# Editing an antibody Fv against a DUF1801 protein

The target is a DUF1801 domain-containing protein from Methanobacteriales.

Target sequence: MAERVKLDEYLGDYPRDIQILSRKLRDLILDIEPEFDEVIRWNNLTYGRGKMLMAIVIHKKHLNLEFANGRSLVESGFPLEGTGKNLRHLKILTEPDLESDLLRKIIKKIHRNRFK

Starting Fv, with heavy (HC) and light (LC) chains each numbered sequentially: VH: DVQLQESGPSLVKPSQTLSLTCSVTGDSVSYGFWSWIRKFPGNRLEYMGFVDADGNTFYNPSLKSRISITRDTSKNQYYLDLNSVTTEDTATYYCANEEGDYWGQGTLVTVSA VL: DIVLTQSPATLSVTPGNSVSLSCRASQSIYNSLHWYQQKSHESPRLLIKYSSKRESGIPSRFSGSGSGTDFTLSINSVETEDFGMYFCQQLFKKPETFGGGTKLEIK

The predicted pose of the binder on its target:
């Protein structure tokens, strides 16, 4: 298993509330999918197994959890945002957004569907 | 099984456009991103650019506006165009997938008068 | 651009001995480094992802370590099929860049 990103070093320049959200979202992803690789690619926290499946994209006042196969998820009924051909995201503004059953379902489904 | 294969000319004259095709089987060019990398004489590798799942591109600034990467999702192919070539563009050209675990065989392109 | 400096440029080794290859980044790239092997007339072969994760099918004598700026590829008990070029690649920022390579050759 690859070593995890030194997250405190990476997040150090962001506002404290964004640091807390980022850490909690990352912990949620890895709790659900502990075998995911974690890398910073193109300056985004990126997760997957074999292929990169999702990324935490950090903004000043919120996070986006981006999904590489997002159009397929929308076609399966998940309410994701985004106007591109394939990329979609969920916006994370506050800690209650992390308690969503939707978020947990998407993370579990992406791994099972993409790399069974 | 994923396979990538480059095709195109092996000899191009200075000032012309170098055009290459990467044919992909076992995966879809509509997902992830798909790269072109070249290896110069002397074993120096250069990441040239990619096309992503939305059809957006990134180009290495070292290539300025000379590079174009496009795709045809119906043929499951993506393409490299490098215009205004010089002898310094002589290299082996590779296509590669997102994670770098699949590369084409490479094609040597010589730029010579 | 992030510069990756590989050392040594050439490493001569007798099969059975162990070696370490260095890749140093001009700035922190966290764990965002891949290692490749390339033999004559072949395309690059991915060995190690994200500094330390061995790719499926790669022999256990290959291992990677490091984070930040200093990275090492180790080959325990070099075999004759291991001779060739080794490259590191950073994925942290665009454009992704490669090191200049280390040539591993028979002593």
């Amino acid at each position: 298993m690859a070593e995890r990103v030194k997250l405190d070093e990476y997040l150090g320049d962001y506002p404290r509330d964004i640091q807390i959200l980022s850490r909690k979202l990352r912990d949620l992803i890895l709790d659900i999918e502990p075998e995911f690789d974690e890398v910073i690619r193109w300056n985004n926290l990126t997760y997957g197994r074999g292929k990169m499946l999702m990324a935490i994209v950090i903004h000043k006042k919120h996070l986006n959890l981006e999904f590489a196969n997002g159009r397929s998820l929308v076609e399966s009924g998940f309410p994701l945002e985004g106007t591109g051909k394939n990329l979609r995201h969920l916006k994370i503004l506050t800690e209650p957004d992390l308690e969503s059953d939707l978020l947990r379902k998407i993370i579990k489904k992406i791994h099972r569907n993409r790399f069974k | 099984d994923v396979q990538l294969q480059e095709s195109g000319p092996s000899l191009v004259k200075p000032s012309q456009t170098l055009s290459l095709t990467c044919s992909v089987t076992g995966d879809s060019v509509s997902y992830g991103f798909w790269s072109w990398i070249r290896k110069f004489p002397g074993n120096r590798l250069e990441y040239m650019g990619f096309v992503d799942a939305d059809g957006n591109t990134f180009y290495n600034p070292s290539l300025k506006s000379r590079i174009s990467i496009t795709r045809d999702t119906s043929k499951n192919q993506y393409y490299l165009d490098l215009n205004s070539v010089t002898t310094e563009d002589t290299a082996t050209y590779y296509c590669a997938n997102e994670e770098g675990d699949y590369w084409g065989q490479g094609t040597l392109v010589t730029v010579s008068a | 651009d992030i510069v990756l400096t590989q050392s040594p440029a050439t490493l001569s080794v007798t099969p059975g001995n162990s070696v370490s290859l260095s890749c140093r980044a001009s700035q922190s790239i966290y764990n965002s480094l891949h290692w490749y092997q390339q033999k004559s007339h072949e395309s690059p072969r991915l060995l190690i992802k994200y500094s330390s994760k061995r790719e499926s099918g790669i022999p256990s004598r290959f291992s990677g370590s490091g984070s930040g700026t200093d990275f090492t590829l180790s080959i325990n008990s070099v075999e004759t099929e291991d001779f060739g070029m080794y490259f590191c690649q950073q994925l942290f920022k665009k454009p992704e860049t490669f090191g200049g390579g280390t040539k591993l050759e028979i002593k």

Every structure and binding outcome here is a computer prediction, not a measurement.

## Step 1: LC Y30W/N31Y/F92Y

LC Y30W/N31Y/F92Y ranks far below the starting design, our first template. In the template, LC Tyr30 lies against target Glu9, Tyr10 and Ile40, LC Asn31 hydrogen-bonds to the backbone of target Glu3 and Glu38, and LC Phe92 rests on target Ile40. The variant cannot be placed reliably. Three larger side chains may crowd this patch, but none can be singled out.

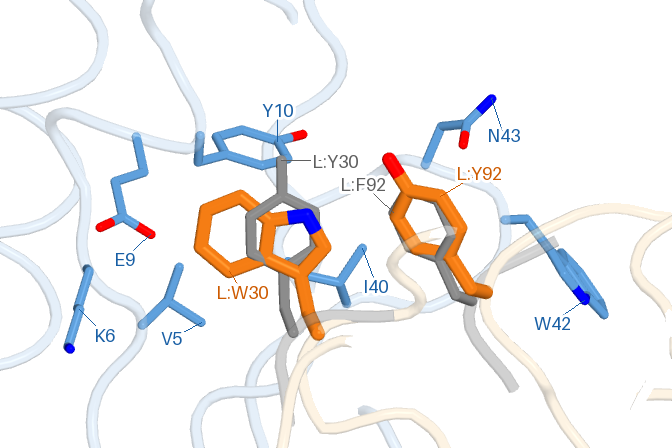
LC Y30W and F92Y near target Glu9, Tyr10 and Ile40, with old side chains in gray, new ones in orange and target residues in blue. Dashes in these pictures mark polar contacts in a single prediction; the discussion ignores those that don't recur across predictions.

## Step 2: LC F92T

LC F92T leaves predicted binding about the same, so the template stays. Threonine gives up the contact with target Ile40 but keeps this CDR-L3 position's backbone hydrogen bonds to target Trp42 and Asn43. Elsewhere, LC Ser28 gains a hydrogen bond to target Glu9. The main chain at LC 92 seems to matter more than the ring.

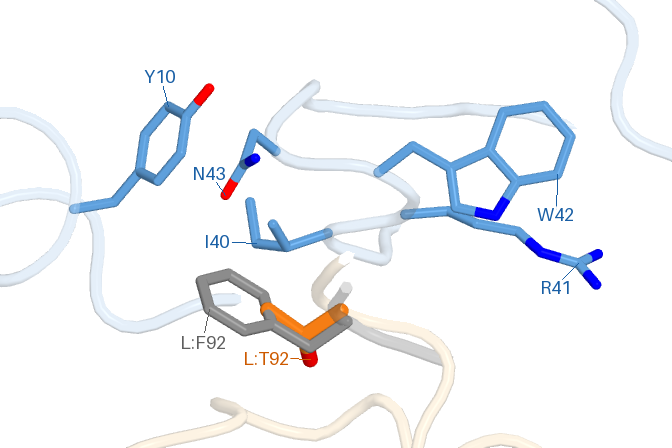
LC F92T beside target Ile40, Trp42 and Asn43.

## Step 3: HC F33Q

With HC F33Q, the predicted loss is large. HC Phe33, in CDR-H1, sits against target Arg41 and Trp42, and the glutamine variant has no dependable docking position. An aromatic ring suits the flat faces of arginine and tryptophan, and a flexible, polar amide is probably a poor substitute.

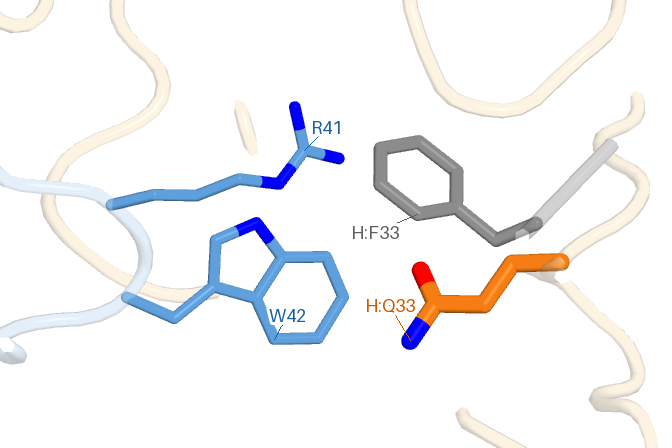
HC F33Q beside target Arg41 and Trp42.

## Step 4: HC Y31K

HC Y31K is predicted to bind more weakly. The tyrosine leans on target Asn69, whereas lysine finds no lasting partner. The salt bridge from HC Glu99 to target Arg41 also disappears, as does the hydrogen bond from HC Asp54 to the backbone of target Leu87. New light-chain hydrogen bonds evidently do not make up for these losses.

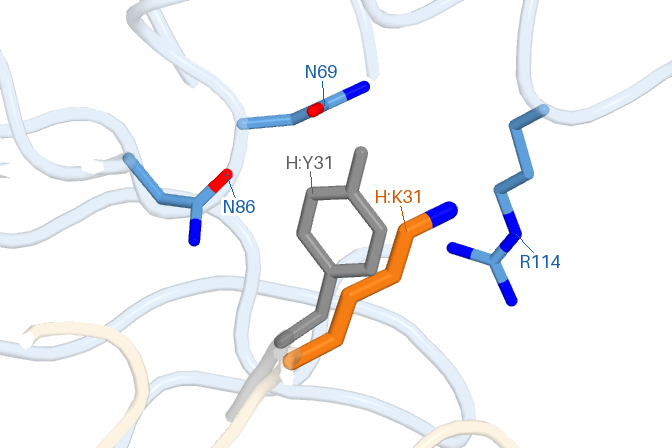
HC Y31K with target Asn69, Asn86 and Arg114.

## Step 5: LC L91Y

Predicted binding hardly moves with LC L91Y, and the replacement is not kept. Like leucine, tyrosine at this CDR-L3 position touches target Arg41 and makes a backbone hydrogen bond with target Trp42. It also reaches target Val39, but HC Glu98 loses its backbone hydrogen bond to target Arg41, so the changes may cancel.

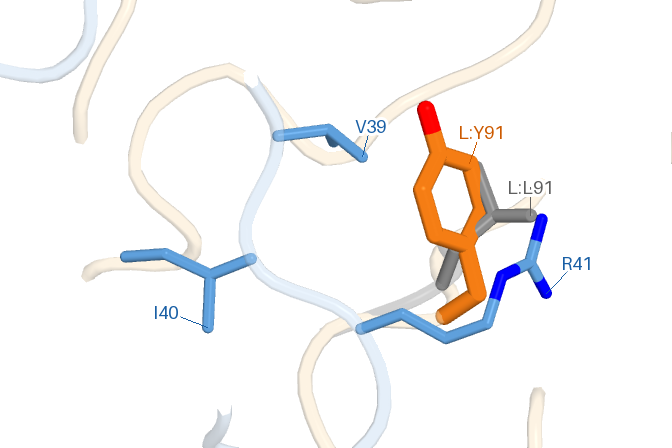
LC L91Y beside target Val39, Ile40 and Arg41.

## Step 6: HC S30Y

HC S30Y ranks higher and becomes the template. Serine at this CDR-H1 position offers only a backbone hydrogen bond to target Asn86. Tyrosine keeps that bond, lays its ring against the same residue and hydrogen-bonds to target Arg71. Its longer reach probably accounts for the predicted gain in this setting.

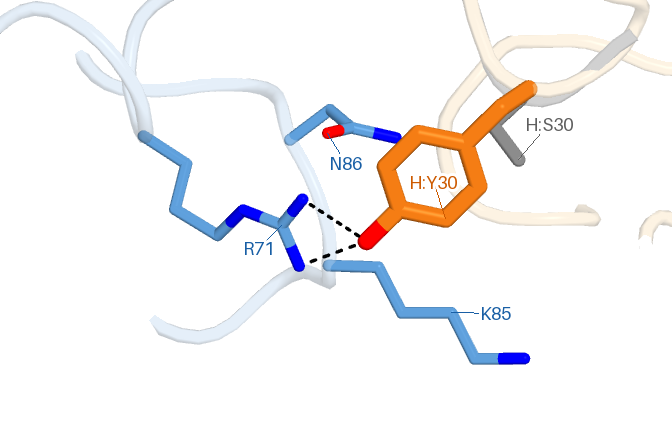
HC S30Y with target Arg71, Lys85 and Asn86.

## Step 7: HC Y30H/D54M/E98Q

The combination HC Y30H/D54M/E98Q brings a predicted loss. HC His30 drops the bonds to target Arg71 and Asn86 and only grazes target Asn69. HC Met54 touches target Arg71 but cannot reproduce aspartate's hydrogen bonds to the backbone of target Lys85, Asn86 and Leu87. HC Gln98 loses the bond to the backbone of target Met52. Any of the three could contribute.

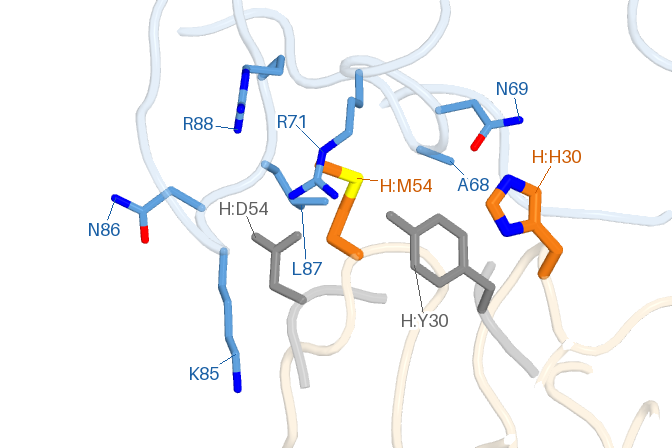
HC D54M and Y30H near target Asn69, Arg71, Lys85, Asn86 and Leu87.

## Step 8: LC Y30K

LC Y30K is predicted to bind far more weakly, and the model no longer settles on a clear complex. Lysine might seem a good partner for target Glu9, but the CDR-L1 tyrosine also covers target Tyr10 and Ile40. A slender, charged side chain likely serves that largely nonpolar surface poorly.

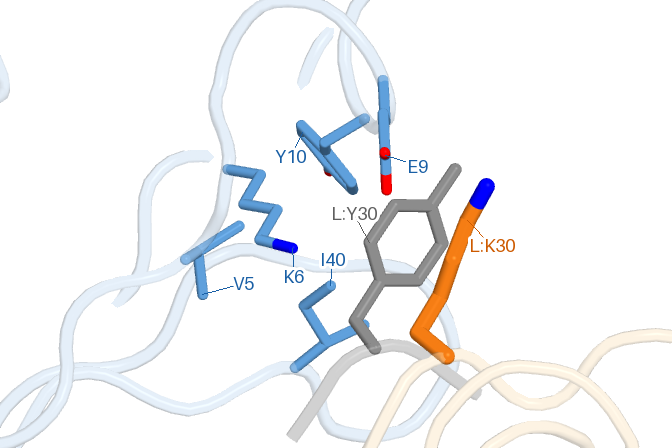
LC Y30K near target Glu9, Tyr10 and Ile40.

## Step 9: HC E98R with LC Y50P/K53R

Together, HC E98R and LC Y50P/K53R rank much lower. HC Arg98 puts a positive charge beside target Arg41, which loses its salt bridge to LC Glu96 and its contact with HC Phe33. LC Pro50 keeps only target Val39, letting go of target Ala2 and Asp37. LC Arg53 preserves the salt bridge to target Asp37 but approaches target Arg49. Repulsion and lost packing are both plausible causes.

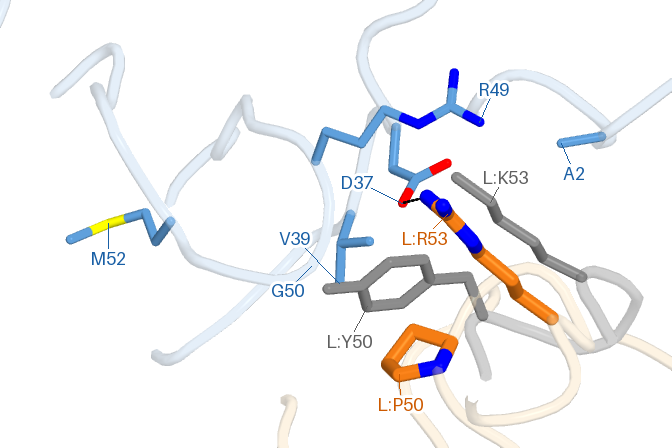
LC K53R and Y50P near target Ala2, Asp37, Val39 and Arg49.

## Step 10: HC Y31K with LC Y30L/L91V

HC Y31K with LC Y30L/L91V gives a large predicted loss. HC Lys31 merely brushes target Asn86, LC Leu30 no longer reaches target Tyr10, and LC Val91 keeps leucine's contacts. The salt bridge from HC Asp27 to target Lys51 goes, although HC Glu98 gains one with target Arg41. HC Y31K was already unfavorable alone, and the shrinking light-chain residues may add to that.

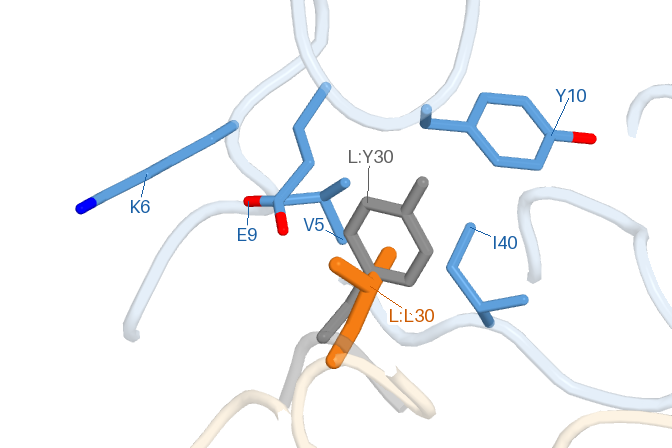
LC Y30L near target Glu9, Tyr10 and Ile40.

## Step 11: HC F33Q/E98D with LC L91I

The variant carrying HC F33Q/E98D and LC L91I ranks far lower. All three positions touch target Arg41 in the template, and the new complex is too uncertain to read contacts from. HC F33Q did similar damage alone in step 3, so little can be learned about the shorter acid or the isoleucine.

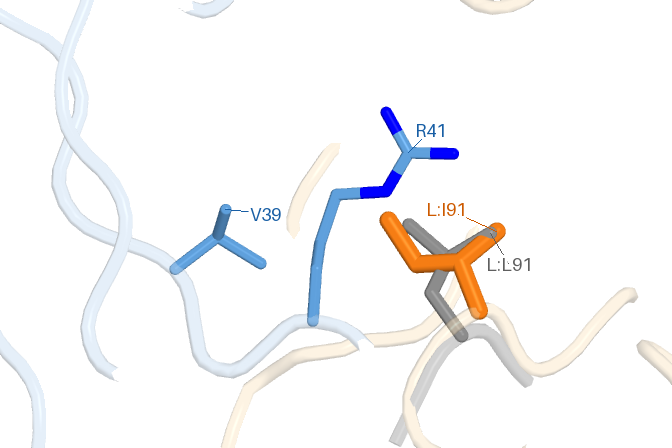
LC L91I beside target Val39 and Arg41.

## Step 12: HC Y30N/Y31F with LC L91F

HC Y30N/Y31F with LC L91F is predicted to bind more tightly, and all three replacements enter the template. The heavy chain actually makes less contact: HC Asn30 keeps only the backbone bond to target Asn86, and HC Phe31 just skims target Ala68 and Asn86. LC Phe91 adds packing against target Val39 while retaining target Arg41 and Trp42. That nonpolar contact is a candidate explanation, though this step cannot separate the three.

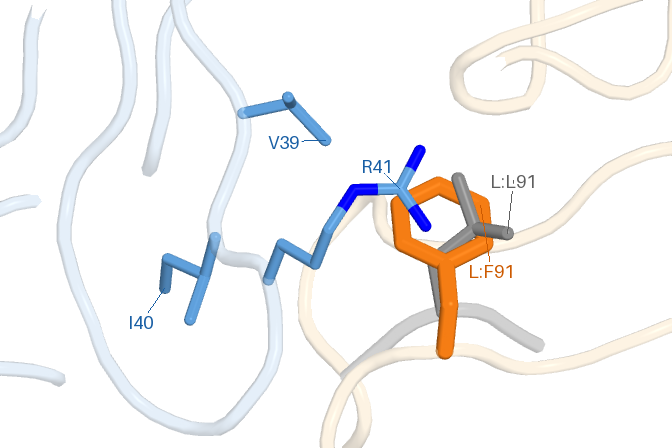
LC L91F beside target Val39, Ile40 and Arg41.

## Step 13: HC D54P

HC D54P ranks below the new template. The CDR-H2 aspartate nestles against the target's Gly84–Leu87 loop and hydrogen-bonds along its backbone, a job well suited to a small carboxylate. Proline has only a faint contact with target Lys85, and neighboring HC Ala53 loses its backbone bond to target Asn86. Losing this network likely explains the result.

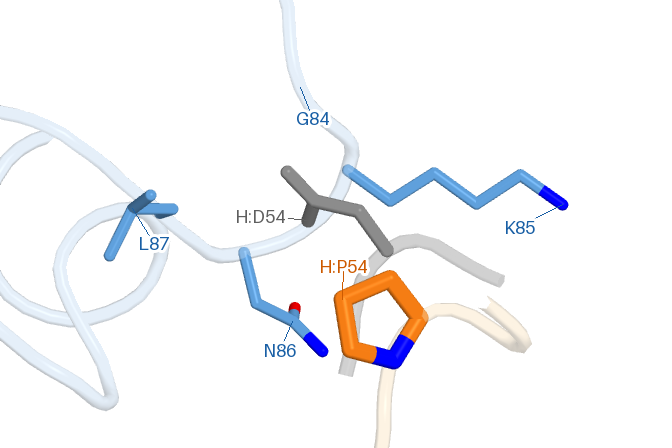
HC D54P beside the target's Gly84–Leu87 loop.

## Step 14: HC F50L

HC F50L brings neither a predicted gain nor a loss, and phenylalanine stays. Both side chains at this CDR-H2 position lie against target Trp42. A hydrophobic partner appears sufficient here, with or without a ring.

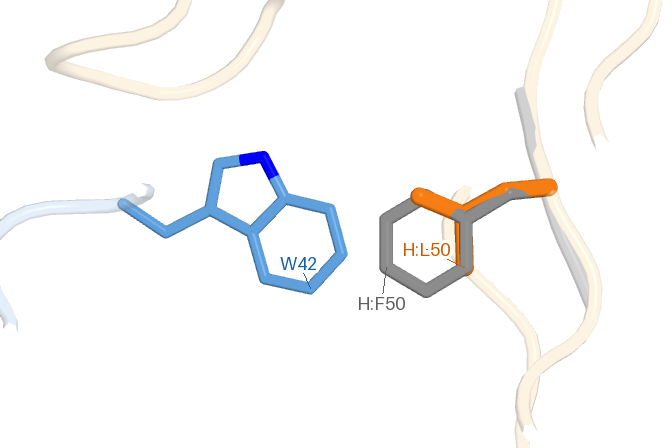
HC F50L beside target Trp42.

## Step 15: HC A53I

With HC A53I, the design ranks about level with the template and is not adopted. Isoleucine keeps the backbone bond to target Asn86 and adds packing against target Ala68, Asn86 and Leu87. HC Asn30 loses its own bond to target Asn86, which may offset the extra contact.

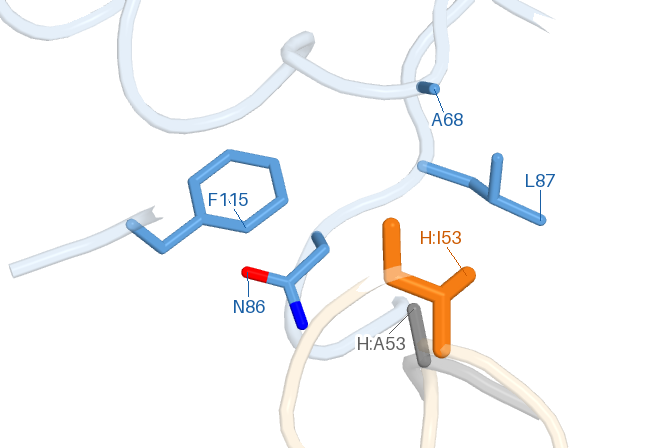
HC A53I with target Ala68, Asn86, Leu87 and Phe115.

## Step 16: LC F91L

Restoring leucine through LC F91L weakens predicted binding. The contact with target Val39 disappears, and the return of HC Glu98's backbone bond to target Arg41 does not compensate. This isolates LC Phe91 as a contributor to step 12. Reaching Val39 is not the whole story, since tyrosine did so without benefit in step 5. Its hydroxyl may carry a cost, or the different CDR-H1 sequence may matter.

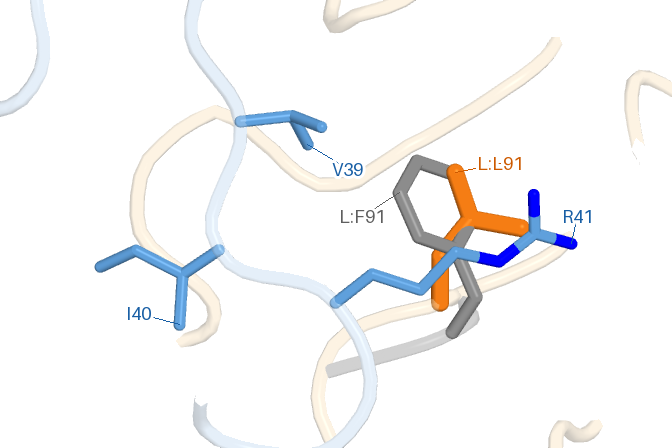
LC F91L beside target Val39, Ile40 and Arg41.

## Step 17: LC Y50W

A large predicted loss follows LC Y50W. In CDR-L2, tryptophan keeps tyrosine's contacts with target Ala2, Asp37 and Val39 and adds target Met52. However, HC Glu98 loses its bond to the backbone of target Met52, and HC Glu99 loses its salt bridge to target Arg41. The bigger ring may be disturbing CDR-H3's polar contacts.

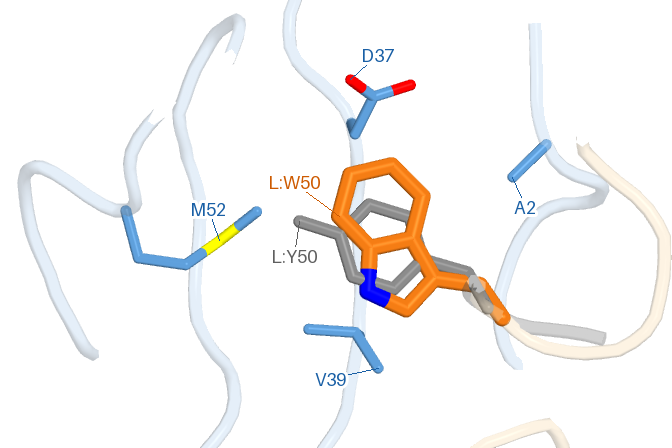
LC Y50W with target Ala2, Asp37, Val39 and Met52.

## Step 18: HC E98A with LC S32M/E96K

HC E98A with LC S32M/E96K is predicted to bind much more weakly, with no trustworthy pose. The replacements remove side chains that hydrogen-bond to the target's backbone, HC Glu98 at Met52 and LC Ser32 at Ile40. They also reverse the charge of LC Glu96, which pairs with target Arg41 and hydrogen-bonds to target Trp42. Each change could plausibly hurt.

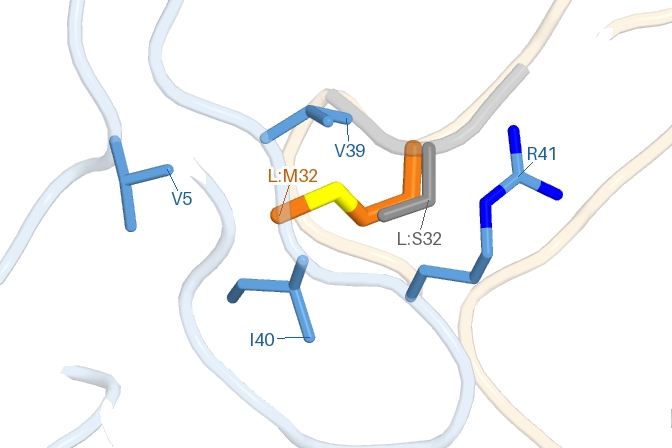
LC S32M, laid onto the template's pose, near target Val5, Val39, Ile40 and Arg41.

## The resulting design

The best design is the template from step 12, which differs from the start by HC S30N/Y31F and LC L91F. It ranks far above the starting Fv, and its interface is modelled with confidence.

Final sequence: VH: DVQLQESGPSLVKPSQTLSLTCSVTGDSVNFGFWSWIRKFPGNRLEYMGFVDADGNTFYNPSLKSRISITRDTSKNQYYLDLNSVTTEDTATYYCANEEGDYWGQGTLVTVSA VL: DIVLTQSPATLSVTPGNSVSLSCRASQSIYNSLHWYQQKSHESPRLLIKYSSKRESGIPSRFSGSGSGTDFTLSINSVETEDFGMYFCQQFFKKPETFGGGTKLEIK

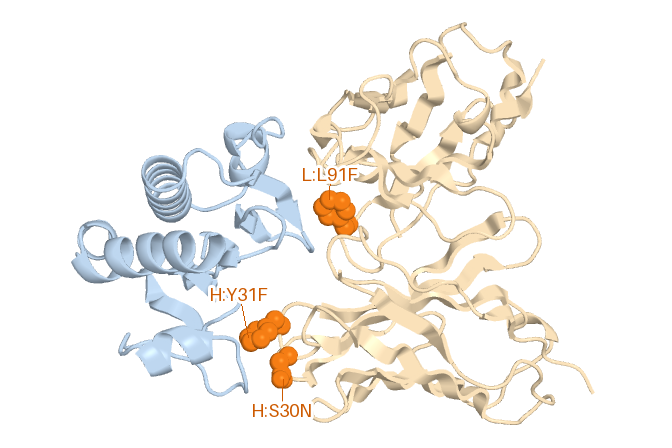
The whole final complex, with the target in pale blue, the binder in pale orange and side chains that differ from the start as orange spheres.

## What this target wants

The predictions favor a binder centered on the target's Val39–Trp42 stretch. Target Arg41 is best served by acidic partners, HC Glu99 and LC Glu96, with aromatic rings alongside at HC Phe33 and LC Phe91. Target Trp42 takes a hydrophobic neighbor at HC 50 and backbone bonds from LC 91 and 92.

Around that center, they favor tyrosine at LC 30 over target Tyr10 and Ile40, tyrosine at LC 50 by target Val39, and aspartate at HC 54 against the backbone of the target's Gly84–Leu87 loop. HC 30, 50 and 53 and LC 92 leave some room for variation.

The single replacements they disfavor are glutamine at HC 33, lysine at HC 31 or LC 30, proline at HC 54 and tryptophan at LC 50. New positive charge near target Arg41 also looks risky, though it appears only in combinations. Extra packing is not enough for a predicted gain, especially where it costs the salt bridges and hydrogen bonds already in place.